# Nanobody variants at the surface of HicA

The target was HicA, the toxin of a toxin-antitoxin system from Paenibacillus.

Target sequence: MSKQMSEHEAFELEKLDIERLVEQGYRICSVREHLEGAHVTWAHPDFPGENVEQHVGTASGRKWFSHILIRQLQEQRSA

Starting nanobody, numbered sequentially along the chain: QVQLVESGGGLVQAGGSLRLSCAASGFTLSSANTHWYRQAPGKEREWVAAISSRGGSTHYADSVKGRFTISRDNAKNTVYLQMNSLKPEDTAVYYCNVIATPSGGRIRGYWGQGTQVTVSS

The predicted pose of the binder on its target:
């Protein structure tokens, strides 16, 4: 019970940060998987050198940024 | 202006303890997830621990789980990393990091300057 609630809270905060980065125009530029989660690097085309590094440790958080990455790739193909 | 300042590093014998602090100014730490990272010479920076903005969730890398405890004191706007049972492989510069939006600004990643932890055998 407490572990499941902790995992949900962690996901919600990961999701919030992901959504804020997307809303501000950031794009995923790299993802590195490791045993403890994913290290996601976000870049903004207008602010080179100001990348944001994010640790995404929950399975739901990894699904969420994967959804964003797929959408990002679809936008590139339609341009 | 957002600033993060780490402190509490030093030289300690294996098996010893240190408490690191990350003091924030220019924003409220309880409004952001706070992370600790570390970087040993010649290695990539590695994630160590995190505490959620709401203060309920803590998360740790397997290499430190059970030995390190992250906590937050909202009144002091400070996050702590209590490091127990230290090992020589914990030797690194330790950094705190947040993703935050300052008033009137854009979301950014912020890093402190780091604090050196050296664990001798």
């Amino acid at each position: 019970m407490s572990k499941q609630m902790s995992e949900h809270e962690a996901f919600e905060l990961e999701k919030l940060d992901i959504e804020r980065l997307v809303e501000q125009g950031y794009r995923i530029c790299s993802v590195r998987e490791h045993l403890e989660g994913a290290h996601v690097t976000w870049a903004h085309p207008d602010f080179p050198g100001e990348n944001v590094e994010q640790h995404v440790g929950t399975a739901s958080g990894r699904k969420w940024f994967s959804h964003i990455l797929i959408r990002q790739l679809q936008e590139q193909r339609s341009a | 202006q957002v600033q993060l300042v780490e402190s509490g590093g030093g030289l300690v014998q294996a098996g010893g303890s240190l408490r690191l602090s990350c003091a924030a100014s220019g924003f409220t730490l309880s409004s952001a997830n706070t992370h600790w990272y570390r970087q040993a010479p010649g290695k990539e920076r590695e994630w160590v621990a995190a505490i959620s903005s709401r203060g309920g969730s803590t998360h740790y890398a397997d290499s430190v789980k059970g030995r390190f405890t992250i906590s937050r004191d909202n009144a002091k706007n400070t996050v702590y990393l209590q490091m127990n049972s230290l090992k020589p492989e914990d030797t690194a510069v330790y950094y705190c990091n947040v993703i935050a939006t300052p008033s009137g600004g854009r979301i950014r990643g912020y890093w402190g300057q780091g604090t050196q932890v050296t664990v001798s055998s």

All structures and outcomes here reflect a model's predictions, and none was measured in a laboratory.

## CDR3 and its contacts with the target's strands and loop

The first variant combined I99F and T101R in CDR3, where I99 had packed against the target's V52 and Q54 and T101 had hydrogen-bonded to its R20. Relative to the starting design, the initial reference, the pair was computed to be strongly unfavorable. No reliable pose emerged. Phenylalanine may have been too bulky, or the new arginine repelled by R20.

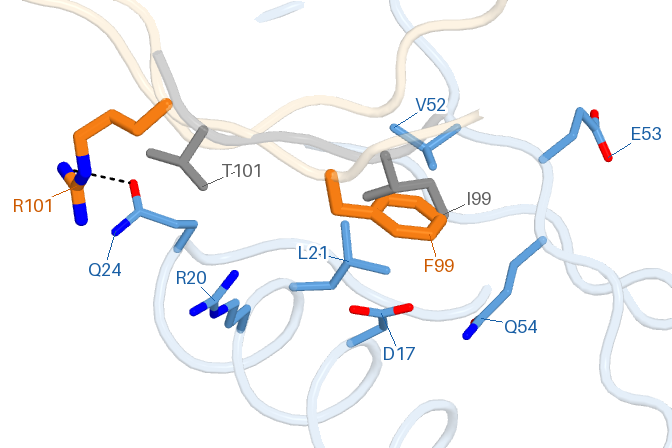
I99F and T101R near target R20, L21, V52 and Q54, with old side chains gray, new ones orange and target residues blue. The close-ups each come from a single predicted structure, whose polar contacts are dashed; a bond that most other predictions lack is treated as absent in the text.

S31R altered a CDR1 residue with no steady contact, while R106S replaced a CDR3 arginine that lay against the target's F47 and formed a salt bridge with its E50. Together they were expected to reduce affinity sharply. The binder could not be placed with confidence, plausibly because serine supplied neither arginine's reach nor its charge.

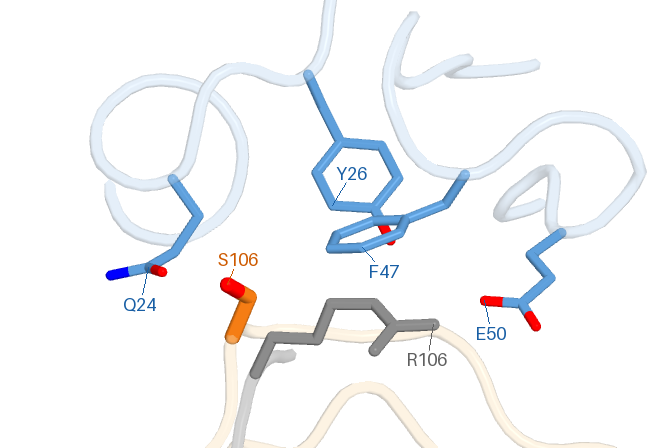
R106S beside target F47 and E50.

G109I added a branched side chain where the binder's glycine had grazed the target's V52. This was computed to be highly unfavorable and left the pose uncertain, perhaps through crowding or backbone strain.

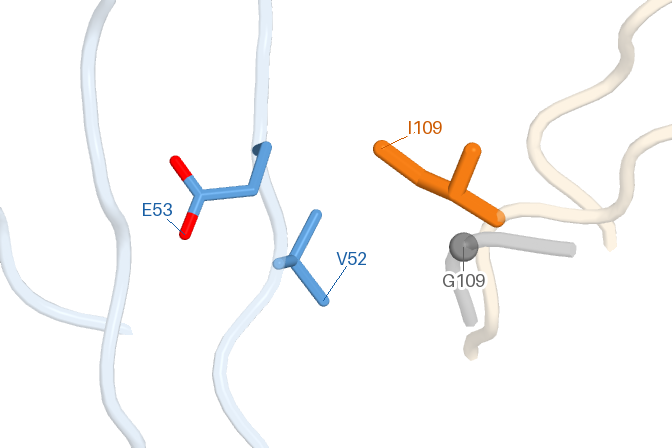
G109I beside target V52 and E53.

R106S, removing the same contacts with target F47 and E50, was then paired with S31L at the noncontacting CDR1 position. A large reduction in affinity was expected, again without a dependable pose. The shared mutation cast suspicion on R106S, although it was not tested alone.

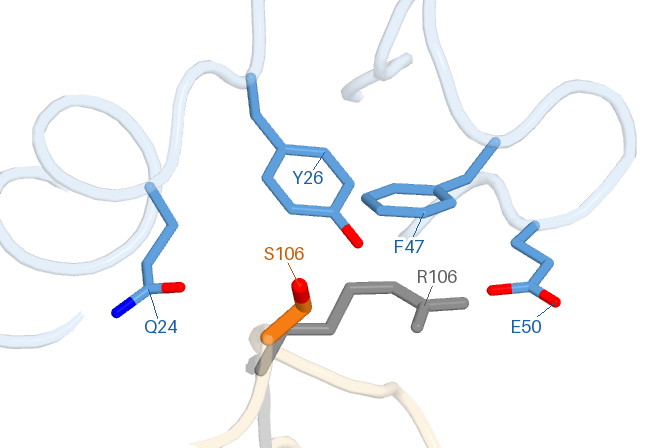
R106S near target F47 and E50, with the variant superimposed on the reference pose.

The binder's R108 also formed a salt bridge with target E50, and R108I made it hydrophobic. The mutation was computed to be unfavorable. No convincing complex was obtained, consistent with a need for positive charge near that glutamate.

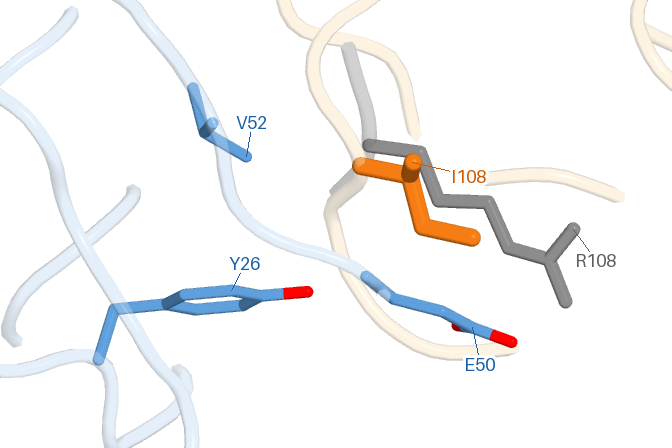
R108I near target Y26, E50 and V52.

R108Y replaced the same bridging arginine, alongside H35K in CDR1, where histidine had rested against the target's H55. The combination was expected to reduce affinity, and its pose was unresolved. Tyrosine could not have replaced the charge, though the lysine may also have contributed.

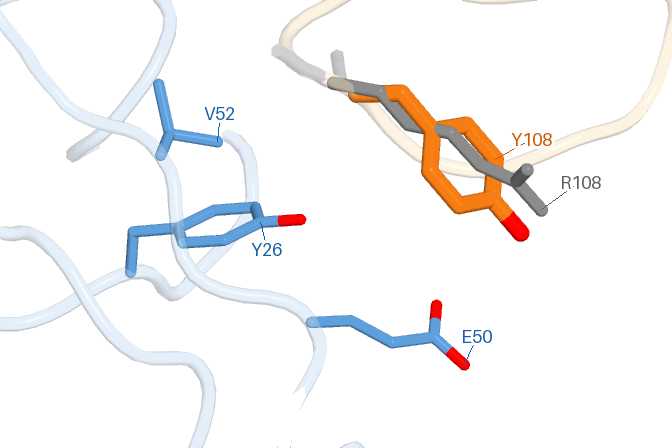
R108Y near target Y26, E50 and V52.

## The target's helical face and the adjoining strand

S57T changed a CDR2 serine that brushed the target's S6 and A10, and I107L changed a CDR3 isoleucine packed against its R20, L21 and Q24. This variant was computed to be favorable and became the reference. In a shifted pose, T57 packed against target E9, while L107 kept the old contacts and added a backbone hydrogen bond with target Y26. The binder's N33, E44 and I99 gained hydrogen bonds to target L13, H34 and R20, respectively, although T101 lost its bond to R20. Leucine's different branching may have let the loop settle, but neither mutation was isolated.

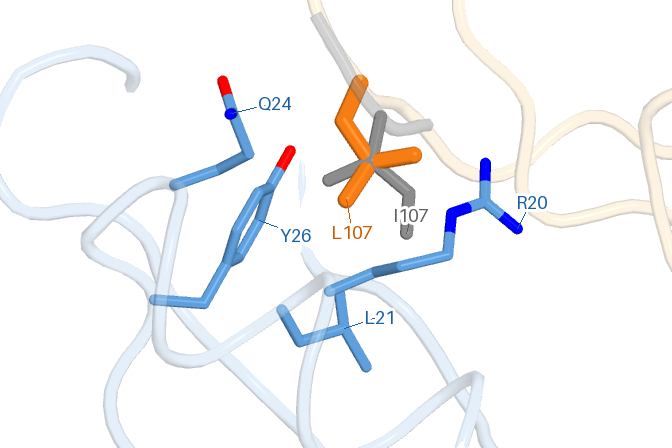
I107L among target R20, L21, Q24 and Y26.

A100P affected a binder residue in marginal contact with target R20, and the accompanying R108G removed a salt bridge to target E50. Affinity was expected to fall steeply. No reliable pose remained, possibly because the lost charge was compounded by an altered CDR3 backbone.

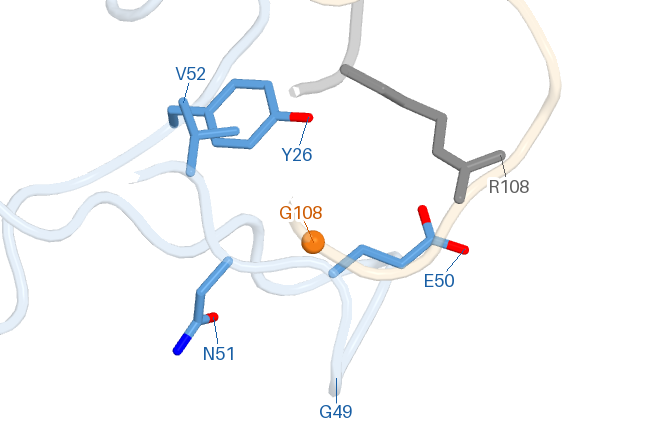
R108G near target Y26, E50 and V52, with the variant overlaid on the reference pose.

G109S placed a small polar side chain at the binder glycine that skimmed target V52. It was computed to be very unfavorable. The pose was uncertain, suggesting little tolerance for a side chain here in this version of the loop.

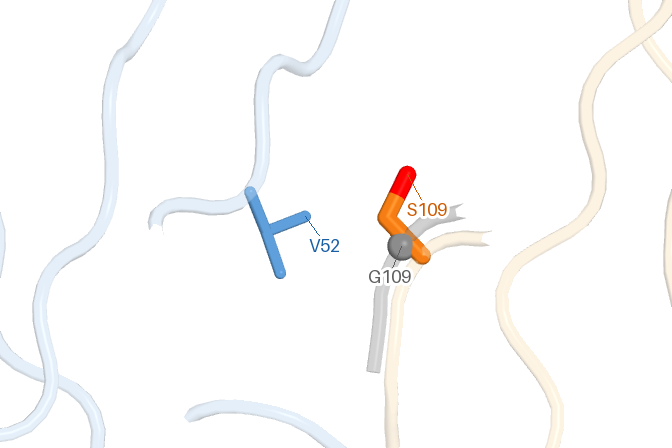
G109S beside target V52.

N33Y replaced a CDR1 asparagine that packed against target L13 and hydrogen-bonded to both its backbone and target D17. The mutation was expected to reduce affinity greatly. Tyrosine kept the packing but neither bond, and the binder's E44 lost its bond to target H34. A compact amide apparently suited this helix better than a ring.

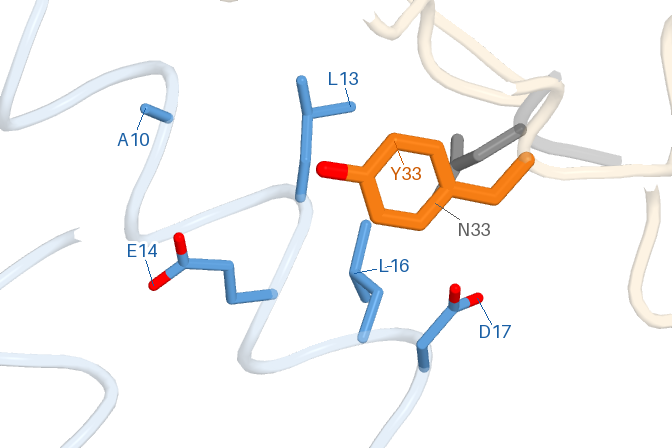
N33Y near target A10, L13 and D17.

T101G removed a binder side chain that now only skirted target R20. The result was computed to be unfavorable. Glycine made no steady contact, and I99 lost its backbone bond with R20, although the binder's G105 and L107 gained backbone bonds with target Q24. Threonine may have helped hold the loop in shape.

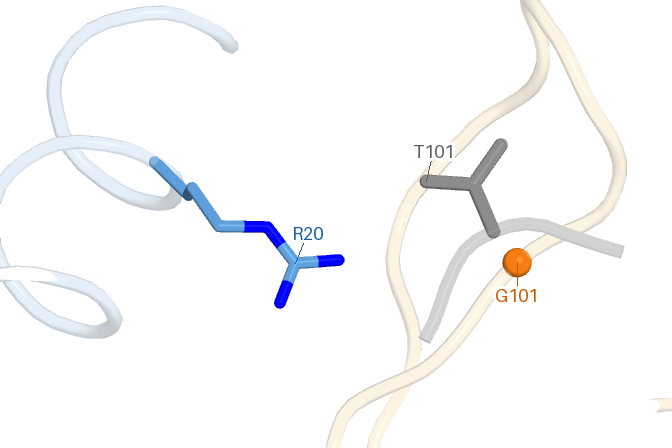
T101G beside target R20.

T57S reverted the binder residue touching target E9, while I99P replaced one that packed against target D17, L21 and V52 and shared a backbone bond with R20. A severe loss of affinity was expected. No pose was credible, perhaps because proline distorted the backbone and offered less packing.

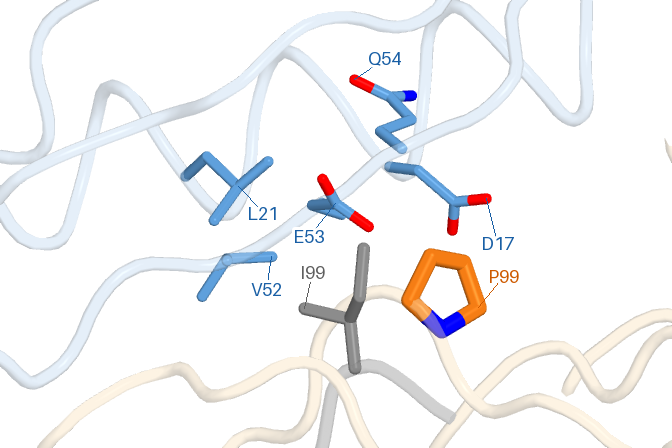
I99P near target D17, L21 and V52.

I99V shortened that same side chain against target D17, L21 and V52 by one carbon. Even this was computed to be strongly unfavorable. Valine retained the backbone bond with R20 but lost all that packing, probably for lack of reach. The binder's N33 and H35 gained contacts with D17, while its framework lost contacts with target H34, E36 and E53.

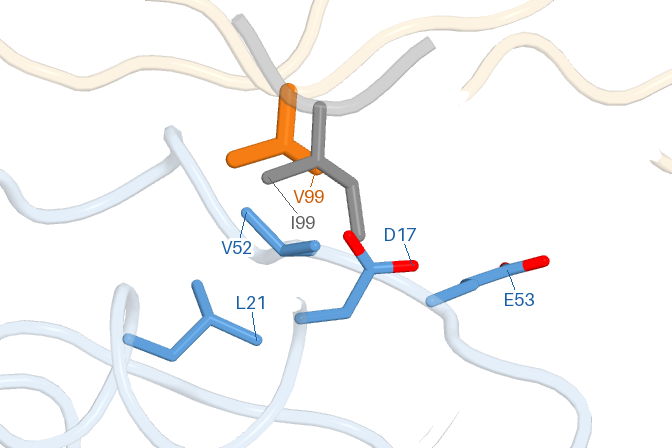
I99V near target D17, L21 and V52.

I99L preserved the size of the residue facing target D17, L21 and V52, and G109S accompanied it at the glycine grazing V52. The pair was expected to enhance affinity and was carried forward as the reference. L99 kept the packing, S109 now packed against V52, and the binder's D62 no longer lay close to the like-charged target E36. Because G109S alone had been unfavorable, leucine may have accommodated the serine, or supplied the benefit itself; I99L was not tested separately.

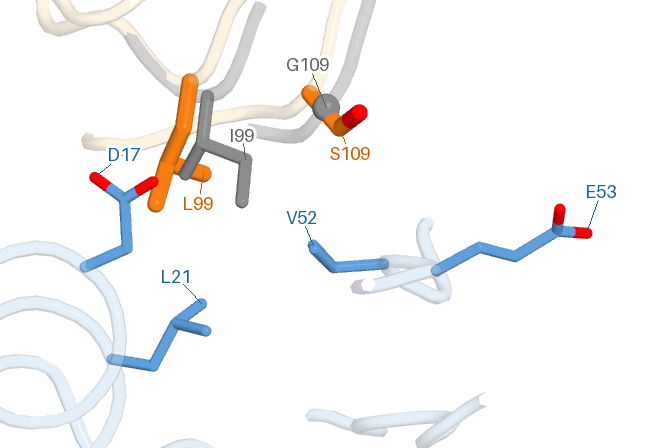
I99L and G109S near target D17, L21, V52 and E53.

T57S, now on its own, removed a methyl group from the binder residue against target E9. The reversion was computed to be favorable and gave a new reference. Serine maintained the contact and the binder's H59 joined it on E9, although A50 lost its packing against target L13. The smaller residue may have let CDR2 sit closer.

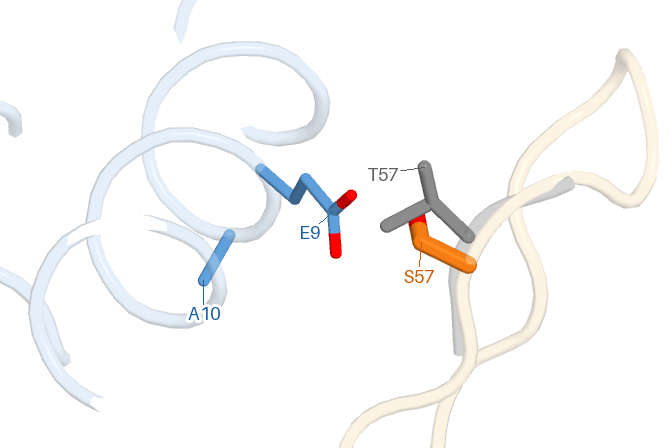
T57S beside target E9 and A10.

A100M enlarged the binder residue at the edge of target R20, and R106N replaced the arginine engaging target F47 and E50. Much lower affinity was expected, so the reference stood. No dependable pose was found. As with serine, the missing charge was a likely cause, though methionine's bulk could not be excluded.

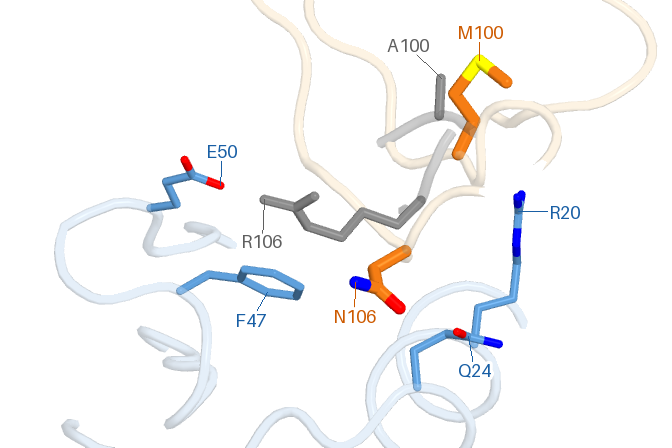
A100M and R106N near target R20, F47 and E50.

## The interface as a whole

The best design carried I99L, I107L and G109S, with serine restored at position 57. Its interface was predicted with confidence, and it was computed to be far more favorable than the starting design.

Final sequence: QVQLVESGGGLVQAGGSLRLSCAASGFTLSSANTHWYRQAPGKEREWVAAISSRGGSTHYADSVKGRFTISRDNAKNTVYLQMNSLKPEDTAVYYCNVLATPSGGRLRSYWGQGTQVTVSS

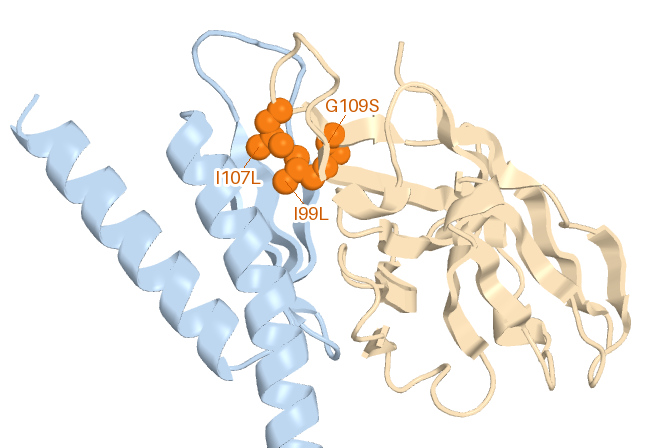
The final complex, with the target pale blue, the binder pale orange and side chains differing from the start as orange spheres.

The predictions favored leucines at binder positions 99 and 107, the former spanning target D17, L21 and V52 and the latter lying against R20, L21 and Q24. They also favored arginines at 106 and 108, both paired with target E50. Along the target's helix, binder N33 supplied hydrogen bonds to L13 and D17, and a small S57 sat with H59 against E9. The binder's framework, left unmutated, contributed salt bridges from E44 and R45 to target R32 and E53, with Y37 and W47 engaging target H55.

The predictions argued against shortening position 99, placing tyrosine at 33 or glycine at 101, and removing either CDR3 arginine at 106 or 108. Phenylalanine or proline at 99 appeared only in unfavorable pairs. At 109, isoleucine was disfavored and serine was accepted only alongside L99, so those two positions were best chosen together.